# Nanobody substitutions against a DUF695 domain

The target is a DUF695 domain-containing protein from a Hyphomicrobiaceae bacterium: MSTDWTHQLVIQFDDESGTALDDVIEFEDELMELLDGVAEVEGHDTGTGTASIIILTDRPKKLWERLEPIVEEADSKGLQPVAAAFCEIEDDEYEVLWPSDFEGEFSMM

The starting nanobody, numbered sequentially, is the first reference: QVQLAESGGGLVQAGGSLRLSCAASGRTYLLFSMGWFRQAPGKERDFVAGIDLYDEIPYYADSVKGRFTITRDNYKNTLYLQMDSLKPEDTAVYYCKGSQSTDLFSSRGEVWGQGTLVTVSS

Backbone model:
Amino acid sequence: MSTDWTHQLVIQFDDESGTALDDVIEFEDELMELLDGVAEVEGHDTGTGTASIIILTDRPKKLWERLEPIVEEADSKGLQPVAAAFCEIEDDEYEVLWPSDFEGEFSMM
Amino acid sequence: QVQLAESGGGLVQAGGSLRLSCAASGRTYLLFSMGWFRQAPGKERDFVAGIDLYDEIPYYADSVKGRFTITRDNYKNTLYLQMDSLKPEDTAVYYCKGSQSTDLFSSRGEVWGQGTLVTVSS
Repeated sequence: MSTDWTHQLVIQFDDESGTALDDVIEFEDELMELLDGVAEVEGHDTGTGTASIIILTDRPKKLWERLEPIVEEADSKGLQPVAAAFCEIEDDEYEVLWPSDFEGEFSMM
Repeated sequence: QVQLAESGGGLVQAGGSLRLSCAASGRTYLLFSMGWFRQAPGKERDFVAGIDLYDEIPYYADSVKGRFTITRDNYKNTLYLQMDSLKPEDTAVYYCKGSQSTDLFSSRGEVWGQGTLVTVSS
């Protein structure tokens, strides 16, 4: 059941090939189970060459600290995470949490 | 699914020390609030110590403050309870609990270990 969350955490994956979305959705489904009671997986969004999972949370930085090892495991299985970022709900100015050397502006477009 | 397995219980003299371990299996252990509870014969299960999800500050039942220390090792997926200055009234079966929640006391996704017996002789 959704609550009045304050922030979104976005985990973005490479999809330049156009073939990653099913794997991203499978990972999204895994996150729904893992995060039940902790955060709410809202869904995914597709951009040019990217697919992103959107997670609603009150503590995006802390949640990322817990999720980073799990996302690294997904990477070792061929799902290519490229960034994690967050903003307040209904805001569009993202702050990048990962990678530490991220350059440019984060966009889901 | 997370599974919990306690170890480290045994017989110890009053004033002695024991260290309990709770090994967690499963990929979601980082997303659980974790803690220790105990049950003496004929009594209800009582809270001992906890570390909620996201918080790093452990908290304790008044009866064990200053004597027990809970720690969580996320690299080893293990929760510990260091028990010092043990008393006969600490005799109980000690249970590790996880809750898939920001609150250890939530029943959401709760899991319990099988328990490990601690006997403190006078």

All structures and binding changes here are computed predictions, not laboratory measurements.

## 1. P58L and R108K

If the P58L/R108K mutant were built, would it bind better than the reference? Most likely, by prediction, and it becomes the new reference.

In CDR3, K108 still touches target D36 but lacks arginine's salt bridge to it. Position 58 makes no steady contact either way. The gain may come from CDR2, where binder D55 and E56 now pair with the target's basic R66 and R59, and Y54 reaches R66. Neither substitution can be credited alone.

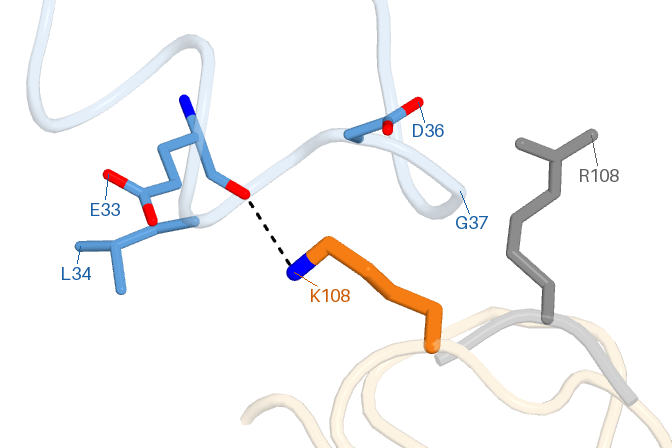
R108K near target E33, L34, D36 and G37, with the old side chain gray, the new one orange and target residues blue. Dashes in these pictures mark polar contacts in a single prediction; the text goes by what most predictions agree on, which may be fewer bonds.

## 2. L30Y

Does L30Y make this a weaker binder? Yes, it is predicted to be weaker, so leucine stays.

This CDR1 position keeps its backbone hydrogen bond and packing with target R66, and tyrosine also reaches target P69. The contacts do not explain the decline.

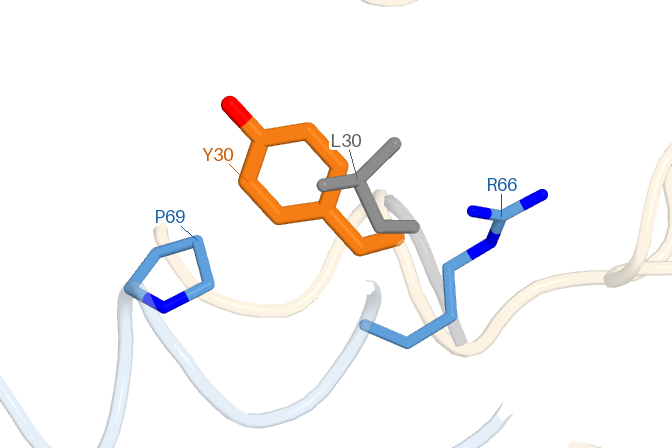
L30Y beside target R66 and P69.

## 3. R27K, L53H and Y54S

True or false: R27K, L53H and Y54S together weaken binding. True, and the predicted drop is large.

The mutant cannot be placed reliably on the target. In the reference, binder R27 pairs with target E30 and E73, L53 rests against V38, and Y54 lies among R59, K62, L63 and R66. Losing two large packing side chains from CDR2 is a plausible cause.

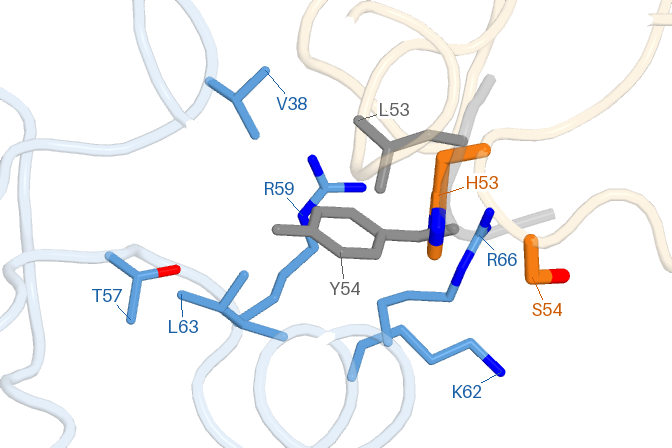
Y54S and L53H with target V38, R59, K62, L63 and R66.

## 4. D55F

Does D55F make the binder stickier? No, it is modelled as about equally sticky, and the reference stands.

The salt bridge to target R66 gives way to a ring against target R59, and the binder shifts. Its L53 loses V38 and R66, while its Y29 finds R66, P69 and I70. The trade appears to balance out.

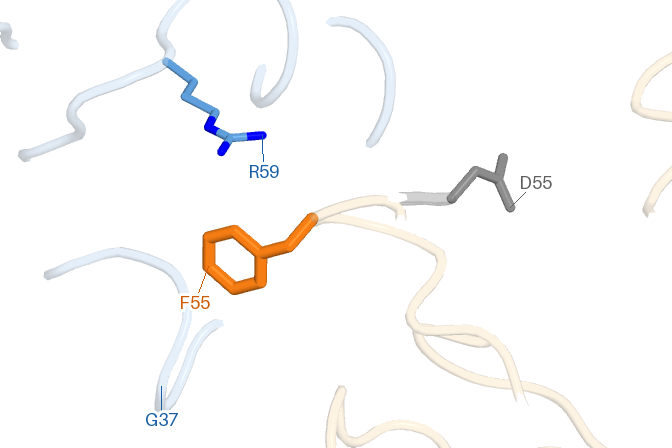
D55F near target G37 and R59, with the old binder laid onto the new pose.

## 5. L53A

What would you anticipate from L53A? A large decline in predicted binding.

Leucine touches target V38 and hydrogen-bonds through its backbone to R66; alanine only grazes them. Binder L31 picks up both but loses target L35, and binder R27 loses its salt bridge to E73. Alanine may be too small to keep the loops seated.

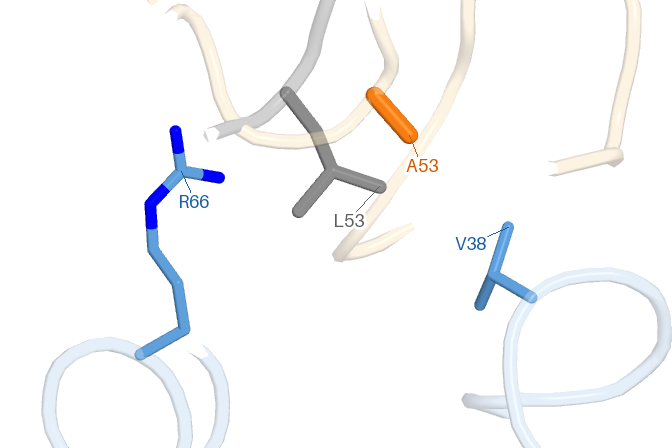
L53A beside target V38 and R66.

## 6. Y54F and T102P

Does the Y54F/T102P mutant hold on as well as the reference? No, it is expected to hold less well.

F54 keeps tyrosine's packing partners. In CDR3, however, T102 hydrogen-bonds to the backbone of target G37 and leans on V38, whereas proline hardly meets this loop. Proline has neither a backbone NH nor a hydroxyl, making it the likelier cause.

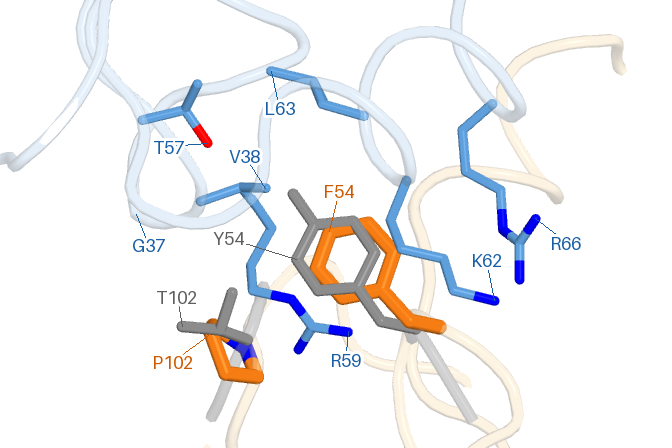
Y54F and T102P with target G37, V38, R59, K62, L63 and R66.

## 7. L31I and S101D

Would a mutant carrying L31I and S101D beat the reference? Probably not; it is predicted to fall short.

Binder position 31 leaves the hydrophobic target residues L34 and L35, and position 101 loses its hydrogen bond to target G37. The binder shifts, also breaking the salt bridge from its D55 to R66. Isoleucine's branching may fit poorly, or aspartate may be unwelcome near the target's acidic loop.

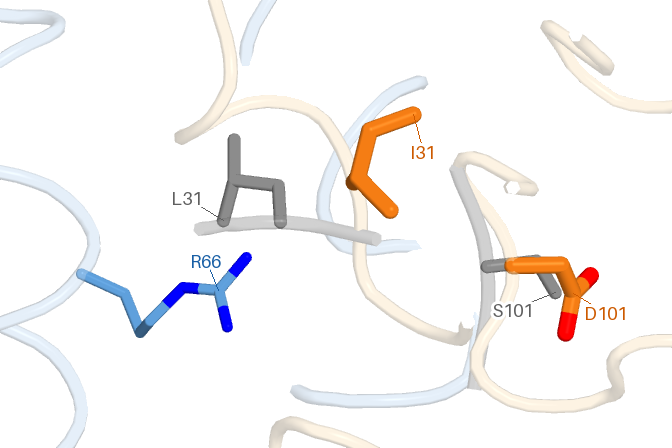
L31I and S101D with target R66, the old binder laid onto the new pose.

## 8. D52N, Y54F and T102P

Do D52N, Y54F and T102P make a weaker binder? Yes, a far weaker one in the prediction.

Proline again loses the hydrogen bonds to target G37, and binder L53 now loses its bond to R66. This is mutant 6 plus D52N, and it fares worse. Neither D52 nor N52 makes steady contact, but the negative charge may help near the target's basic patch.

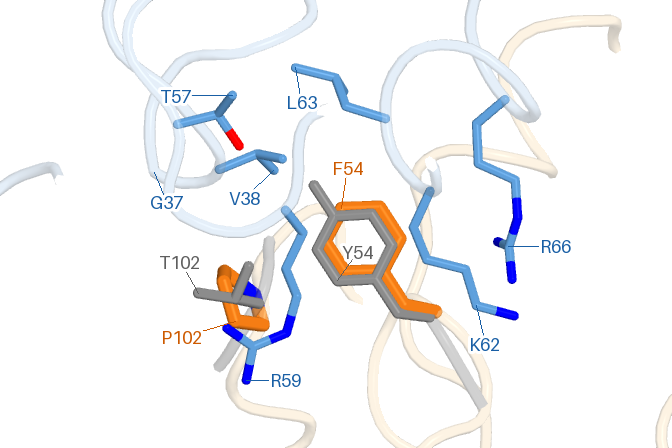
Y54F and T102P with target G37, V38, R59, K62, L63 and R66.

## 9. T102S

True or false: T102S weakens binding. True, according to the prediction.

Serine keeps the backbone-to-backbone bond with target G37 but loses the side-chain hydrogen bond and the contact with V38. Threonine's methyl group probably both meets V38 and helps aim the hydroxyl.

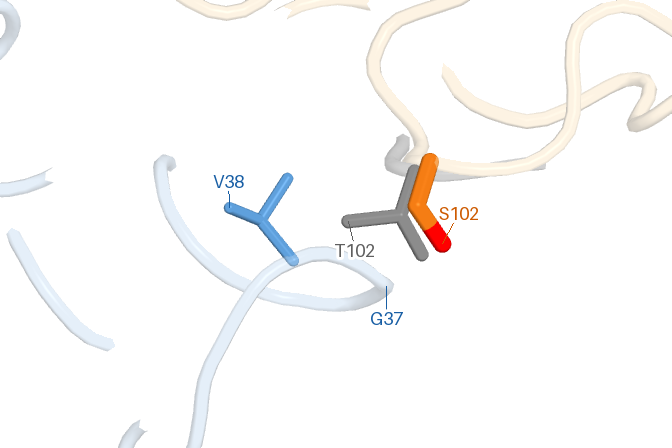
T102S beside target G37 and V38.

## 10. R27P

Is the binder stickier with R27P? No, it is modelled as less sticky.

Arginine reaches from CDR1 to the target's acidic E30 and E73. Proline, short and uncharged, merely brushes P69 and E73, so the lost salt bridges probably account for the decline.

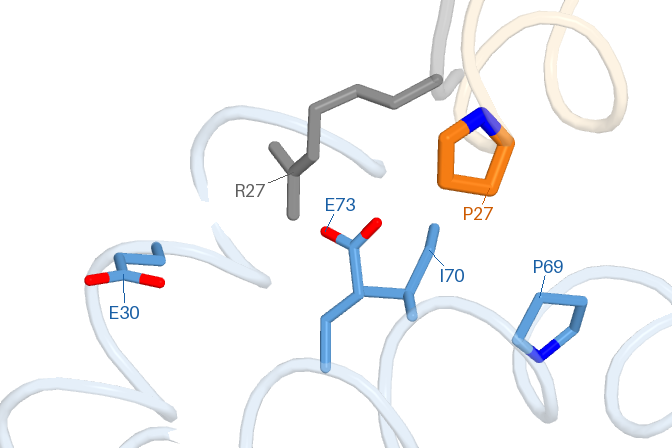
R27P with target E30, P69, I70 and E73.

## 11. Y54E and T102Y

What would you expect from Y54E with T102Y? A steep fall in predicted binding.

No dependable binding arrangement emerges. Glutamate might seem suited to target R59, K62 and R66, but it cannot replace a ring lying against them and L63. Tyrosine may also be too bulky for threonine's place beside target G37.

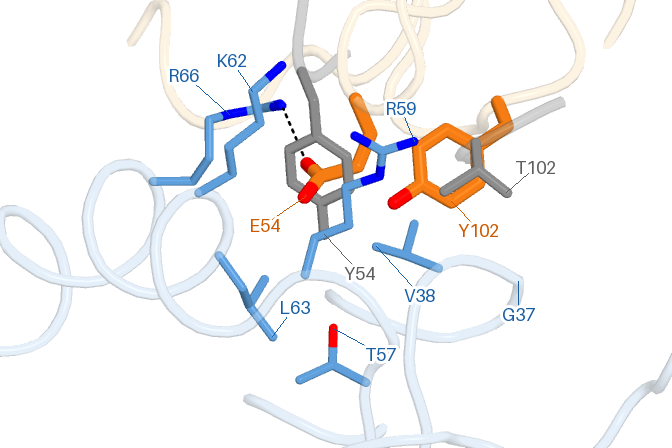
Y54E and T102Y with target G37, V38, R59, K62, L63 and R66.

## 12. Q100L and K108Y

Does the Q100L/K108Y mutant hold on as well as the reference? No, its computed hold is much poorer.

L100 touches target L34 but cannot hydrogen-bond to its backbone as glutamine does. Y108 gains a bond to the backbone of target E33, yet removes a positive charge beside D36. Binder S101 and T102 also lose contacts, suggesting that this edge prefers polar or basic partners.

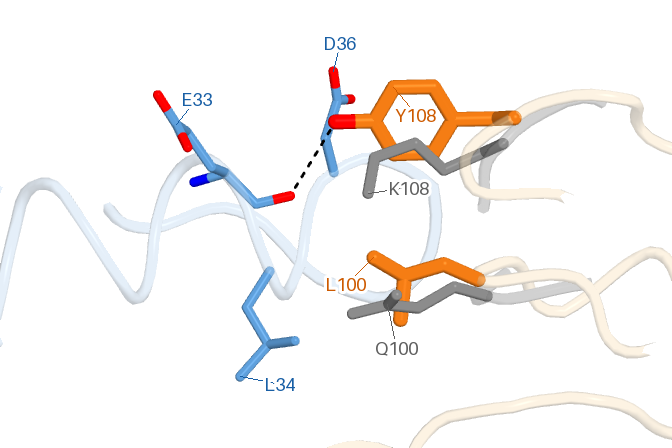
Q100L and K108Y with target E33, L34 and D36.

## 13. L31F and S101L

If built, would the L31F/S101L mutant outdo the reference? Probably not; it is predicted to fall far short.

F31 extends beyond target L34 and L35 to V38, R66, L67 and I70. Meanwhile L101 makes no steady contact, and binder Q100 and T102 lose hydrogen bonds to the target backbone. Either the ring or the leucine may dislodge CDR3, and the extra hydrophobic contact does not compensate.

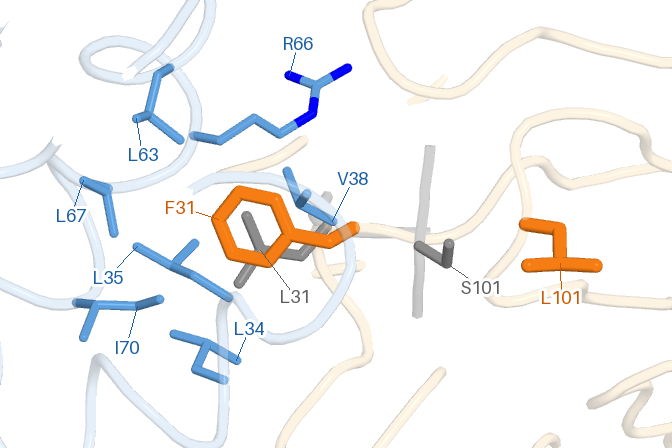
L31F and S101L with target L34, L35, V38, R66, L67 and I70.

## 14. L30F, L53V and S99A

Do L30F, L53V and S99A weaken the binder? No, it is predicted to be stronger, and this mutant becomes the reference.

F30 keeps its hold on target R66 and adds the hydrophobic I70. V53 retains the backbone bond to R66 but gives up V38, which binder L31 now reaches. Binder D52 gains a salt bridge to target R59, while position 99 still makes no steady contact. Improved packing is plausible, though no substitution is isolated.

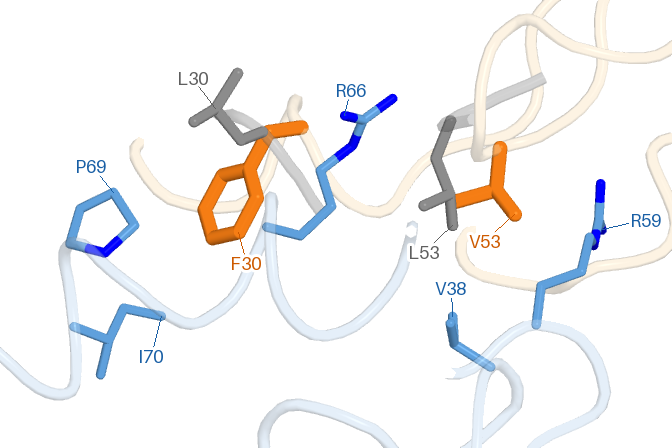
L30F and L53V with target V38, R59, R66, P69 and I70.

## 15. Y54D and E56W

True or false: Y54D with E56W weakens binding. True, and by a wide predicted margin.

The mutant finds no convincing placement. It gives up both the ring at 54 and E56's salt bridge to target R59. As in mutants 3 and 11, a ringless 54 accompanies an uncertain complex, though always alongside other changes.

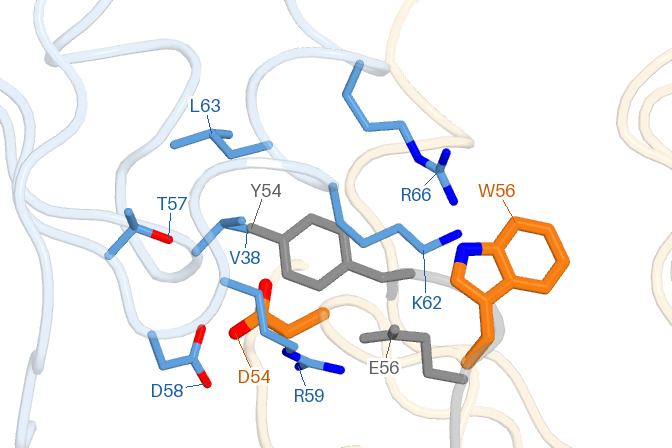
Y54D and E56W near target R59, K62, L63 and R66, with the mutant laid onto the earlier design's pose.

## 16. Q100K

Does Q100K make the binder stickier? Yes, it is modelled as stickier, and K100 is carried into the reference.

Glutamine hydrogen-bonds to the backbone of target L34; lysine reaches that of E33 as well. These residues lie at the end of a helix, where exposed carbonyls and nearby acids probably welcome a positive charge.

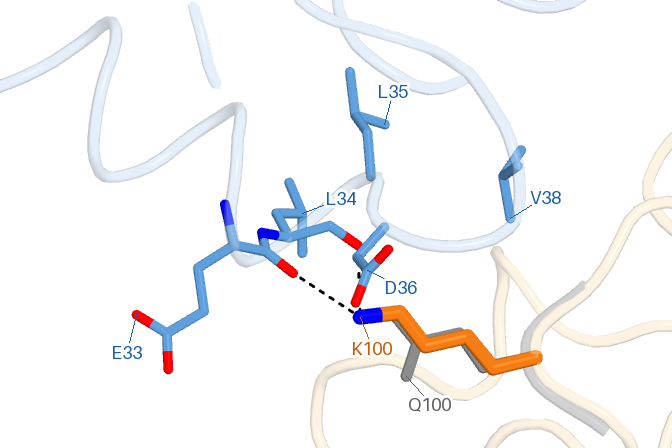
Q100K with target E33, L34, L35, D36 and V38.

## 17. V53I

What outcome would you anticipate for V53I? A large predicted decline, so valine stays.

Isoleucine keeps the backbone bond to target R66 and adds contact with V38, while binder E56 gains a salt bridge to K62. These contacts leave the loss unexplained.

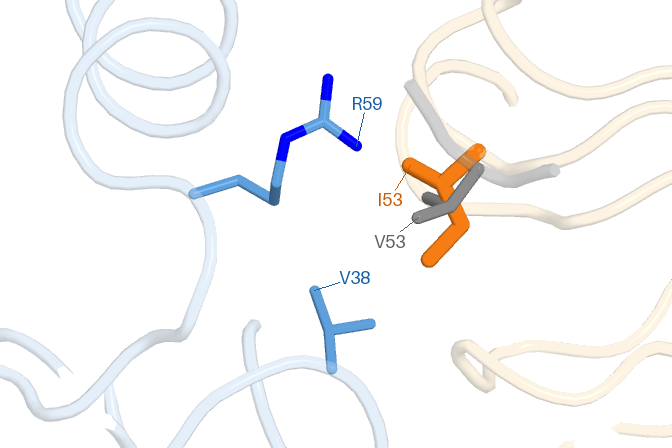
V53I near target V38 and R59.

## 18. E56N, K100Q and K108L

With E56N, K100Q and K108L, does the binder hold on as well? No, it is expected to hold far less well.

Each substitution removes a charge. N56 loses target R59 and K62, Q100 loses the bond to E33, and L108 lacks the salt bridge that K108 makes with D36 in this reference. Charge pairing probably suffers on both sides of the site.

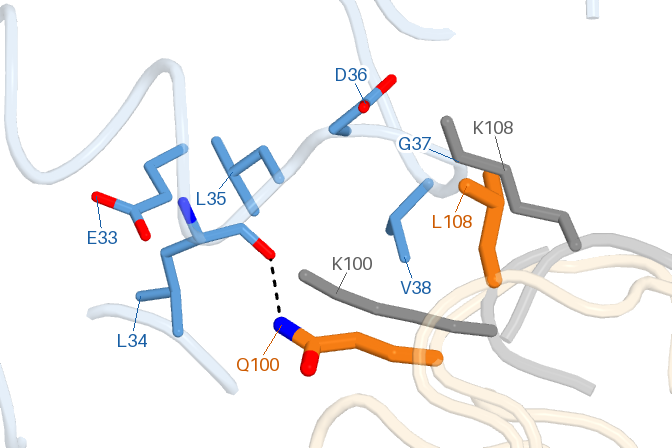
K100Q and K108L with target E33, L34, D36 and G37.

## 19. Y54F, E56D and K100Q

Would a mutant with Y54F, E56D and K100Q beat the reference? Probably not; its predicted binding is weaker.

F54 keeps tyrosine's packing partners, and D56 pairs with both target R59 and K62. Q100 again loses the bond to target E33, and undoing the gain of mutant 16 may be enough to explain the result.

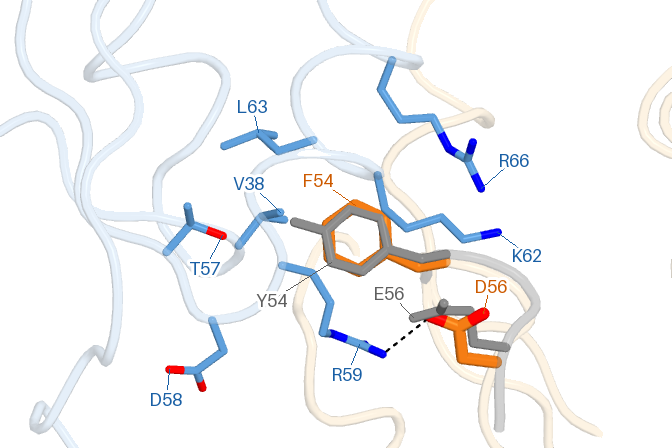
Y54F and E56D with target R59, K62, L63 and R66.

## What does this target want from a binder?

The best design is mutant 16, predicted to bind far better than the start. It carries L30F, L53V, P58L, S99A, Q100K and R108K: QVQLAESGGGLVQAGGSLRLSCAASGRTYFLFSMGWFRQAPGKERDFVAGIDVYDEILYYADSVKGRFTITRDNYKNTLYLQMDSLKPEDTAVYYCKGAKSTDLFSSKGEVWGQGTLVTVSS

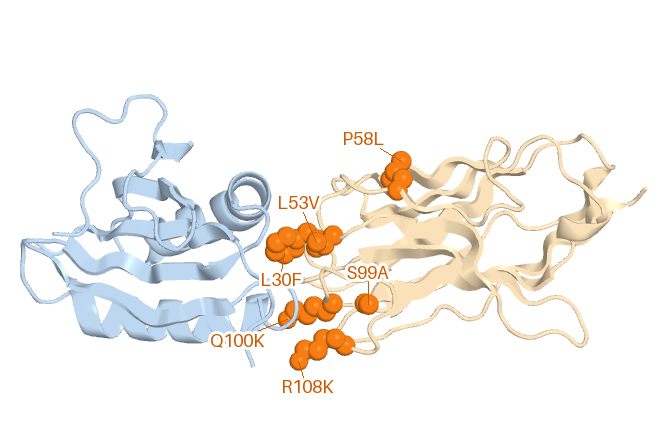
The final complex, with the target pale blue, the binder pale orange and side chains that differ from the start as orange spheres.

In CDR1, the predictions favor arginine at 27 for target E73, with F30 and L31 covering the hydrophobic L34, L35, V38 and I70. In CDR2, they favor valine at 53 and an aromatic ring at 54, surrounded by acids at 52, 55 and 56 facing target R59, K62 and R66, although 55 tolerates phenylalanine. In CDR3, they favor lysines at 100 and 108 toward target E33 and D36, and threonine at 102 against G37 and V38.

They disfavor proline at 27, tyrosine at 30, alanine or isoleucine at 53, serine at 102, and combinations that remove the ring at 54 or the paired charges. Extra contact alone is a poor guide, since several mutants touch more of the target yet are predicted to bind less well.